Client: The target is the bacterial small ribosomal subunit protein bS16, and a 94-residue minibinder is the starting reference.
Target sequence: MVKIKLRRMGKKKEPSFRLIVIDGRKQPKSSYIESLGYYNPRSEKENLSVDMERLEYWLRNGAQPTESVKNLINKLKSKEVTQ
Starting binder sequence: GAEFRIVEARVRERKDGVNLYLEAFERRGSRLILRIPRLRFSSLEQMKRVFRYLGVSSPEEIVRKFRAENLSREELERLLRRLAEEFGFEFTAQ

Structure prediction before any mutation:
Amino acid sequence: MVKIKLRRMGKKKEPSFRLIVIDGRKQPKSSYIESLGYYNPRSEKENLSVDMERLEYWLRNGAQPTESVKNLINKLKSKEVTQ
Amino acid sequence: GAEFRIVEARVRERKDGVNLYLEAFERRGSRLILRIPRLRFSSLEQMKRVFRYLGVSSPEEIVRKFRAENLSREELERLLRRLAEEFGFEFTAQ
Repeated sequence: MVKIKLRRMGKKKEPSFRLIVIDGRKQPKSSYIESLGYYNPRSEKENLSVDMERLEYWLRNGAQPTESVKNLINKLKSKEVTQ
Repeated sequence: GAEFRIVEARVRERKDGVNLYLEAFERRGSRLILRIPRLRFSSLEQMKRVFRYLGVSSPEEIVRKFRAENLSREELERLLRRLAEEFGFEFTAQ
């Protein structure tokens, strides 16, 4: 099962996440299939960067987002869709 | 959608003033990027004077105004720099 998850990369007080596609049957620290971007919730600069074309590709092909990724996707789509 | 779009505004009071953060999405090819331009006012009163000049009374109204005007990133930054000079607040593009 292919999953889309946020992998923690930063320090405890400065969280940084990489949005990755990974084989969910492999060990947790295994190499990922593809990196889709990053999310730095406390950064005052580029807070988030996501390759939307690659994200949609994996979703169409059955990759399963974690709950945190679902929340992020919903947030992005709700903000993007407004006129 | 638009290449650059304000999606949310937040006000944060500080010891030395009031910050207004404008969250914006920017599209760069297939990439979606969140940018957070910042206005730093010396006081809440200064921010309210700028809001009054713009014809808005809240952060939510400023978001609606800027989205309706559909300004490019450069156009919005030019406007905010002009206002910063006129009213004496600081503007930092992200």

Consultant: Every structure and every binding change discussed here comes from computer prediction; nothing has been measured at the bench.

Client: Start with L32R. Binder Leu32 sits mid-way along strand 3, where its backbone pairs with target Val50 and its side chain packs against target Met52 and Leu76. Predict the consequence of L32R for target engagement.

Consultant: Probably much weaker engagement, so the reference stays as it is. The model no longer places Arg32 confidently against the target. A likely reason is that a charged side chain is a poor match for the greasy surface of Met52 and Leu76.

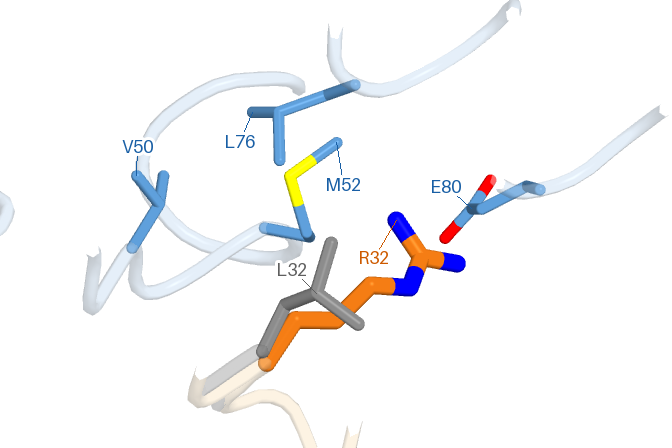
L32R on the binder, with the old side chain in gray, the new one in orange and target residues Val50, Met52, Leu76 and Glu80 in blue. Dashes in these pictures mark polar contacts in a single prediction; some don't hold up in repeat predictions, and the text doesn't count them.

Client: Next, S30G. Binder Ser30 lies in the loop leading into strand 3, hydrogen-bonds to target Asp51 and pairs through its backbone with target Met52. Would you keep the S30G mutant or drop it?

Consultant: Drop it; predicted binding suffers, and the reference is unchanged. No reliable placement emerges for Gly30. Glycine has no side chain to offer Asp51, which probably accounts for at least part of the loss.

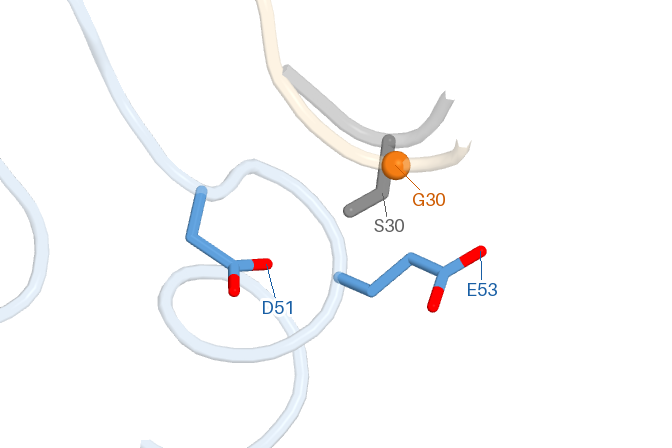
S30G on the binder, beside target residues Asp51 and Glu53.

Client: Now three mutations at once: S30K, I36L and Q94E. Ser30 has the contacts just described, Ile36 near the end of strand 3 packs on target Asn47, and Gln94 in the C-terminal tail packs on target Lys45. Judge this mutant: does binding to the target drop?

Consultant: Yes, it is predicted to drop, and by a lot. The reference stands. None of the three new side chains gets a trustworthy position, so the contacts cannot say which mutation does the damage. On charge alone, Lys30 near Asp51 and Glu94 near Lys45 look reasonable, a reminder that matching charges on paper is not enough.

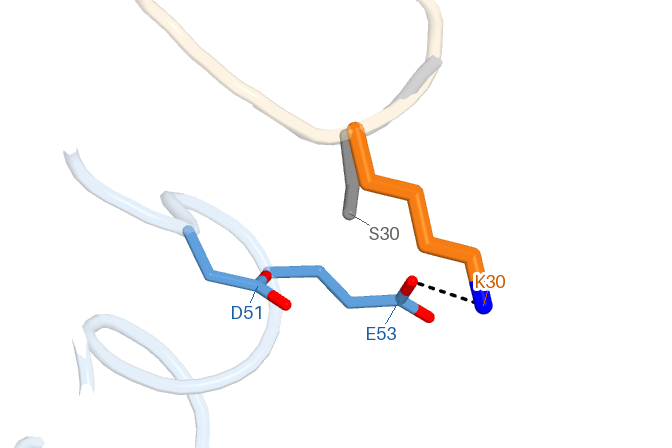
S30K on the binder, beside target residues Asp51 and Glu53.

Client: Take position 36 alone, with I36G. Ile36 packs on target Asn47, and the mutation removes its side chain entirely. Predict the consequence of I36G for target engagement.

Consultant: Probably much stronger engagement, so this mutant becomes the reference. Gly36 itself makes no steady contact, and the neighbouring Ile33 and Leu34 give up contacts with target Glu46 and Asn47. In exchange, binder Arg12 forms a salt bridge with target Glu44, and binder Tyr21 packs on that same residue. Perhaps the greasy Ile36 suits polar Asn47 poorly, and losing its bulk lets the strands settle differently.

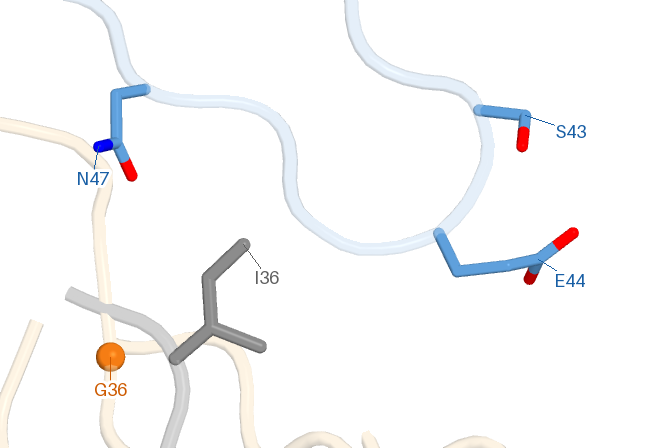
I36G on the binder, beside target residues Ser43, Glu44 and Asn47.

Client: On that new reference, R27Q. Binder Arg27, in strand 2, holds a salt bridge with target Glu80. Would you keep the R27Q mutant or drop it?

Consultant: Drop it; binding is expected to suffer, and the I36G reference remains. Gln27 finds no steady partner on the target, and Arg12 also loses its packing on Glu44. Glutamine is polar but uncharged, so it cannot replace the salt bridge, which is the likeliest explanation.

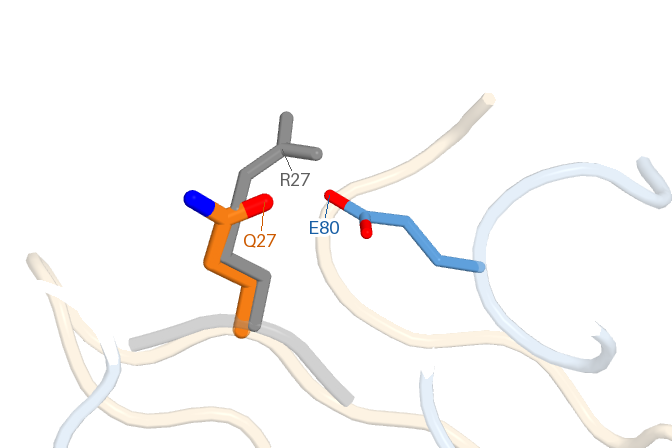
R27Q on the binder, beside target residue Glu80.

Client: Y21F is a subtler change. Binder Tyr21, in strand 2, packs on target Glu44 and Lys45, and the mutation removes only its hydroxyl. Judge the Y21F mutant: does binding to the target drop?

Consultant: No, it is predicted to hold steady, and the reference is kept. Phe21 still packs on Glu44, though no longer on Lys45. The aromatic ring seems to matter more here than the hydroxyl.

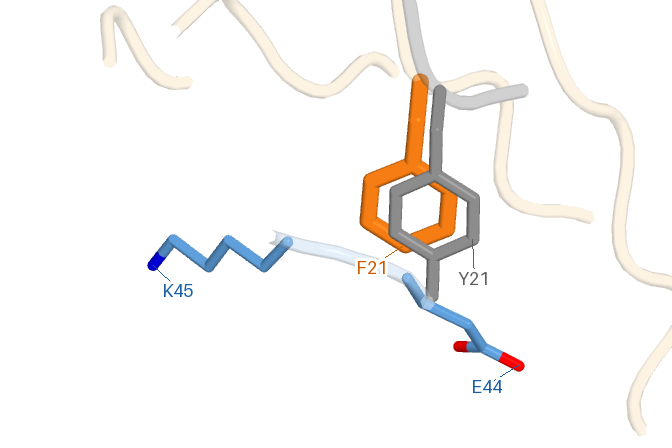
Y21F on the binder, beside target residues Glu44 and Lys45.

Client: Another triple: L32E, R35I and R67F. Leu32 still pairs with Val50 and packs on Met52 and Leu76. Arg35, in strand 3, packs on target Asn47. Arg67, in helix 2, hydrogen-bonds to the backbone of target Gln83 and packs on it. Predict the consequence for target engagement.

Consultant: Probably much weaker engagement; the reference does not move. All three replacements lack a dependable pose. L32E again puts a charge against Met52 and Leu76, which may well hurt, but the mutations arrive together and the blame cannot be divided.

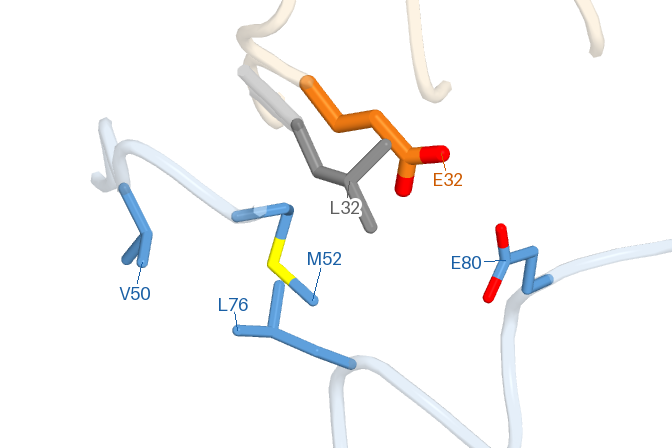
L32E on the binder, beside target residues Val50, Met52, Leu76 and Glu80.

Client: What about R10E? Binder Arg10, in strand 1, hydrogen-bonds to the backbone of target Glu44, and the mutation reverses its charge. Would you keep it or drop it?

Consultant: Either way; predicted binding doesn't shift, so the reference stays put. Glu10 forms a salt bridge with target Lys45, an opposite-charge match. Around it, Tyr21 gains a hydrogen bond to Glu44, while Arg12 swaps its salt bridge with Glu44 for a hydrogen bond to that residue's backbone and ends up close to the like-charged Lys45. Gains and losses appear to cancel.

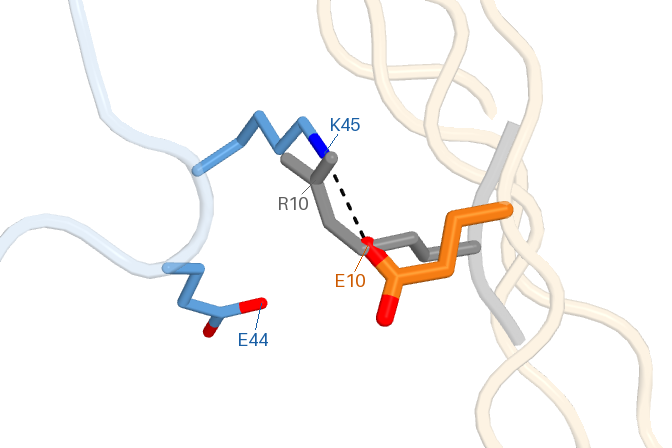
R10E on the binder, beside target residues Glu44 and Lys45.

Client: R67F now comes by itself. Arg67 has the same hydrogen bond to the backbone of Gln83, and the same packing. Judge the R67F mutant: does binding to the target drop?

Consultant: No, the prediction is that it holds steady, with no change of reference. Phe67 only grazes Gln83, so the contacts Arg67 makes there seem to be worth little. R67F alone therefore doesn't account for the collapse of the earlier triple.

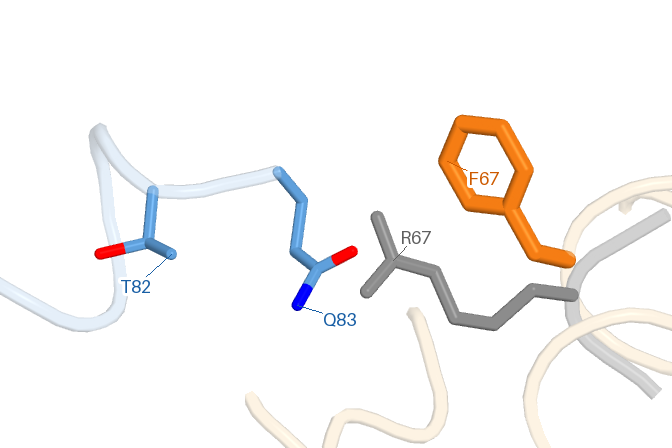
R67F on the binder, beside target residues Thr82 and Gln83.

Client: Then V7A. Binder Val7, in strand 1, just brushes target Lys79. Predict the consequence of V7A for target engagement.

Consultant: Probably no change in engagement, and the reference carries on as before. Ala7 has no steady contact. Arg12 loses its packing on Glu44 and Leu32 its packing on Leu76, yet the prediction doesn't register a cost. Trimming a side chain that was hardly in contact would be expected to matter little.

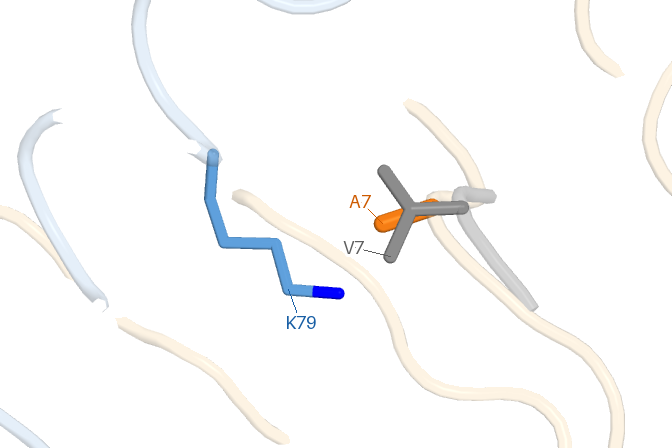
V7A on the binder, beside target residue Lys79.

Client: I33T, in strand 3. Binder Ile33 makes only slight contact with target Leu48 and Ser49. Would you keep the I33T mutant or drop it?

Consultant: Keep it; predicted binding improves, and I33T joins I36G in the reference. Thr33 hydrogen-bonds to Ser49 and packs on it. A small polar side chain probably suits the serine better than a purely greasy one.

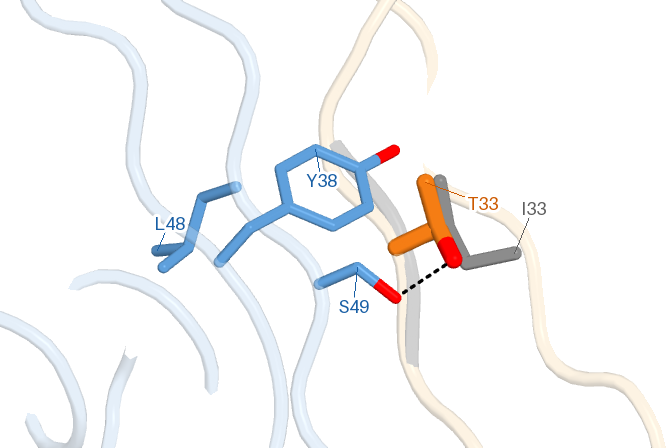
I33T on the binder, beside target residues Tyr38, Leu48 and Ser49.

Client: Three together again: E8W, R10L and F25L. Glu8, in strand 1, has a salt bridge with target Lys79. Arg10 hydrogen-bonds to the backbone of Glu44. Phe25, in strand 2, packs on target Leu76, Lys79 and Glu80. Judge this mutant: does binding to the target drop?

Consultant: Yes, it is expected to drop, and the reference holds. Trp8 and Leu10 make no steady contact, and Leu25 keeps only Glu80. Binder Glu23 and Leu32 pick up some packing, on Lys79 and Glu80 respectively. Losing Glu8's negative charge opposite Lys79 is one plausible cause, but the trio can't be separated.

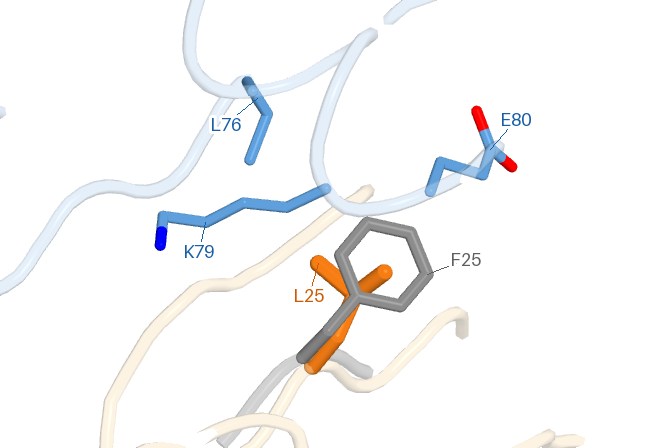
F25L on the binder, beside target residues Leu76, Lys79 and Glu80.

Client: Another set: R10V, K15E and P37Y. Arg10 has that hydrogen bond to the Glu44 backbone, while Lys15, in a loop, and Pro37, in strand 3, have no steady contact with the target. Predict the consequence for target engagement.

Consultant: Probably stronger engagement, so all three mutations enter the reference. Val10 packs on target Lys45. Glu8, which keeps its partner Lys79, now adds a salt bridge to Lys45, a natural pairing of opposite charges, and Glu23 packs on Lys45 too. Arg35 lets go of Asn47. Glu15 and Tyr37 still don't touch the target steadily, but that doesn't prove them idle, and no single mutation can take the credit.

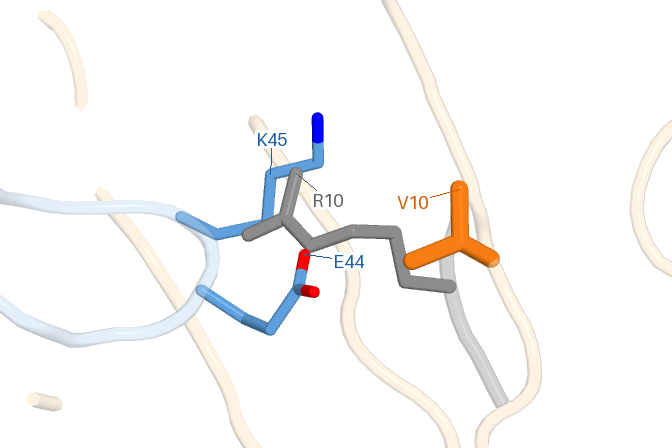
R10V on the binder, beside target residues Glu44 and Lys45.

Client: L32I is a conservative swap, one greasy side chain for another of the same size. Leu32 still pairs with Val50 and packs on Met52 and Leu76. Would you keep it or drop it?

Consultant: Drop it; predicted binding suffers badly, and the reference is untouched. Ile32 retains every one of those contacts. Elsewhere Glu8 loses Lys45 and Arg12 loses its packing on Glu44, while Leu34, Arg38 and Thr92 gain contacts. These shifts don't explain so large a fall; the branched shape of isoleucine may fit less well, but that is a guess.

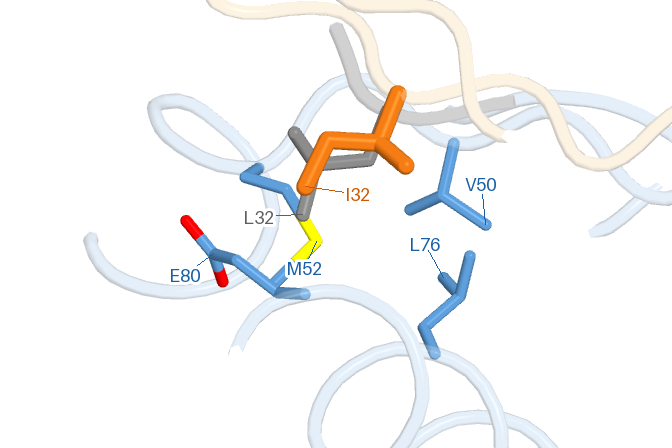
L32I on the binder, beside target residues Val50, Met52, Leu76 and Glu80.

Client: Now S30M, R31W and L34N. Ser30 bonds to Asp51, pairs with Met52 and also packs on target Glu53. Arg31 hydrogen-bonds to Ser49 and packs on Val50 and Asp51. Leu34 pairs with the Leu48 backbone and packs on target Lys75, Leu76 and Lys79. Judge this mutant: does binding to the target drop?

Consultant: Yes, and the predicted drop is large; the reference survives. The model can't settle any of the three new side chains. The swaps put greasy groups where polar ones met Asp51 and Ser49, and a polar one where Leu34 covered Leu76. That reversal is a likely cause, though the shares are unknown.

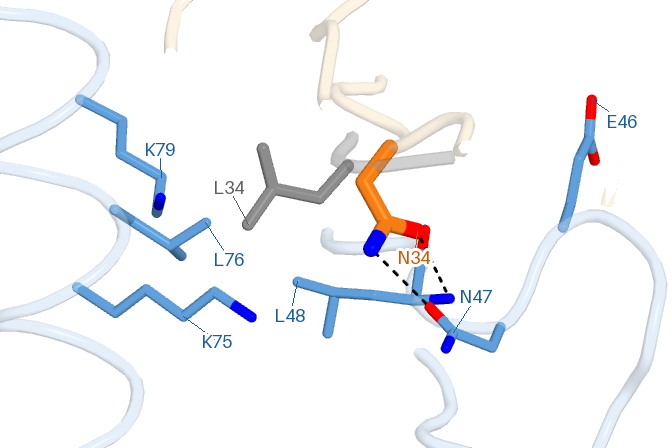
L34N on the binder, beside target residues Glu46, Asn47, Leu48, Lys75, Leu76 and Lys79.

Client: V10A, L32H and L34I. Val10 packs on Lys45, and Leu32 and Leu34 have the contacts already described. Predict the consequence for target engagement.

Consultant: Probably weaker engagement, so the reference is retained. His32 and Ile34 keep their predecessors' contacts, and Ile34 adds packing on Leu48. Ala10, however, no longer reaches Lys45, and Glu8 and Glu23 lose their contacts with that lysine as well. The weakening around Lys45 may be what counts, but the three mutations remain entangled.

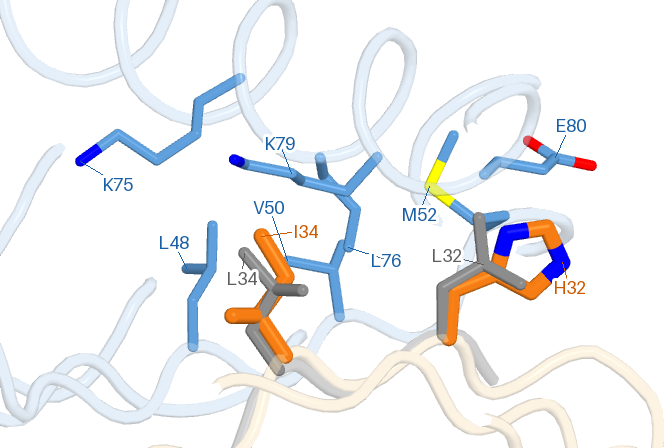
L34I and L32H on the binder, beside target residues Leu48, Val50, Met52, Lys75, Leu76, Lys79 and Glu80.

Client: And Y21K, which swaps the aromatic ring packed on Glu44 and Lys45 for a positive charge. Would you keep the Y21K mutant or drop it?

Consultant: Drop it; binding is predicted to weaken, and the reference stays. Lys21 still packs on Glu44 but not on Lys45, and Glu8 loses both its salt bridge and its packing there. Asn19 gains a hydrogen bond to Glu44, which doesn't make up the difference. Placing a positive charge near Lys45 is probably unhelpful.

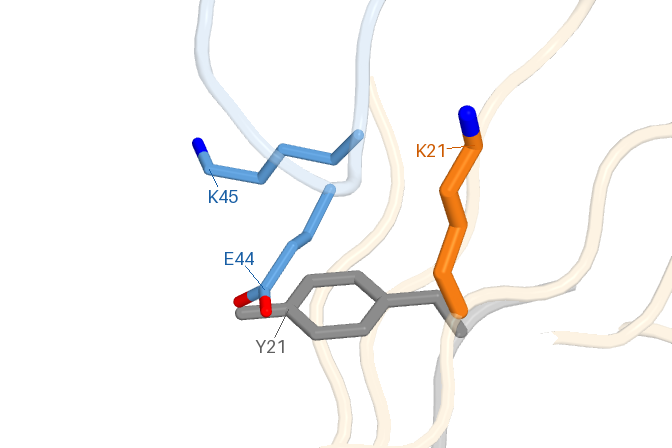
Y21K on the binder, beside target residues Glu44 and Lys45.

Client: Which design stands at the end?

Consultant: The reference carrying R10V, K15E, I33T, I36G and P37Y, predicted to bind far better than the starting design.
Final binder sequence: GAEFRIVEAVVREREDGVNLYLEAFERRGSRLTLRGYRLRFSSLEQMKRVFRYLGVSSPEEIVRKFRAENLSREELERLLRRLAEEFGFEFTAQ

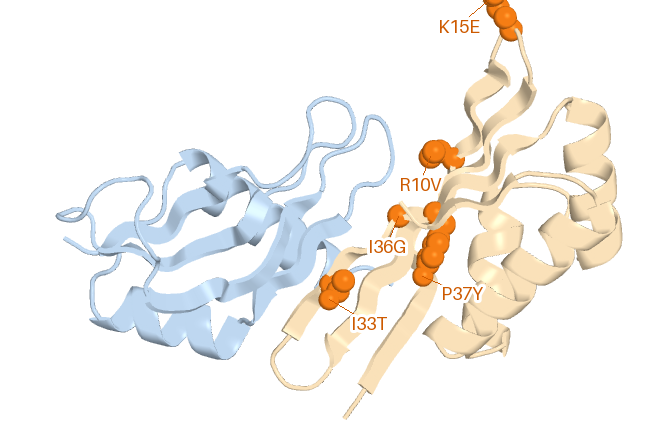
The whole final complex, with the target in pale blue, the binder in pale orange, and the side chains that differ from the start as orange spheres.

Client: So what does this target want from a binder?

Consultant: The predictions favor a strand 3 that pairs with target residues 48 to 52 and changes character along its length. At 32, keep leucine against Met52 and Leu76: arginine and even isoleucine alone cost a great deal, and glutamate and histidine appear only in losing sets. Leu34 also covers Leu76, though its replacements were never tested alone. At 30, serine suits Asp51; glycine alone is worse, and lysine and methionine fail in company. At 33, a small polar threonine suits Ser49. At 36, glycine is favored over isoleucine beside Asn47.

On strands 1 and 2, match charges. Arg27 answers Glu80 and Arg12 answers Glu44, while Glu8 answers Lys79 and Lys45. Position 21 wants an aromatic ring, with or without the hydroxyl, and not a lysine. Position 10 is less certain: valine arrives in a winning set, glutamate alone is neutral, and leucine and alanine sit in losing sets. Positions 7 and 67 look tolerant.

Above all, avoid charge against the Met52 and Leu76 patch, and avoid extra positive charge beside Lys45.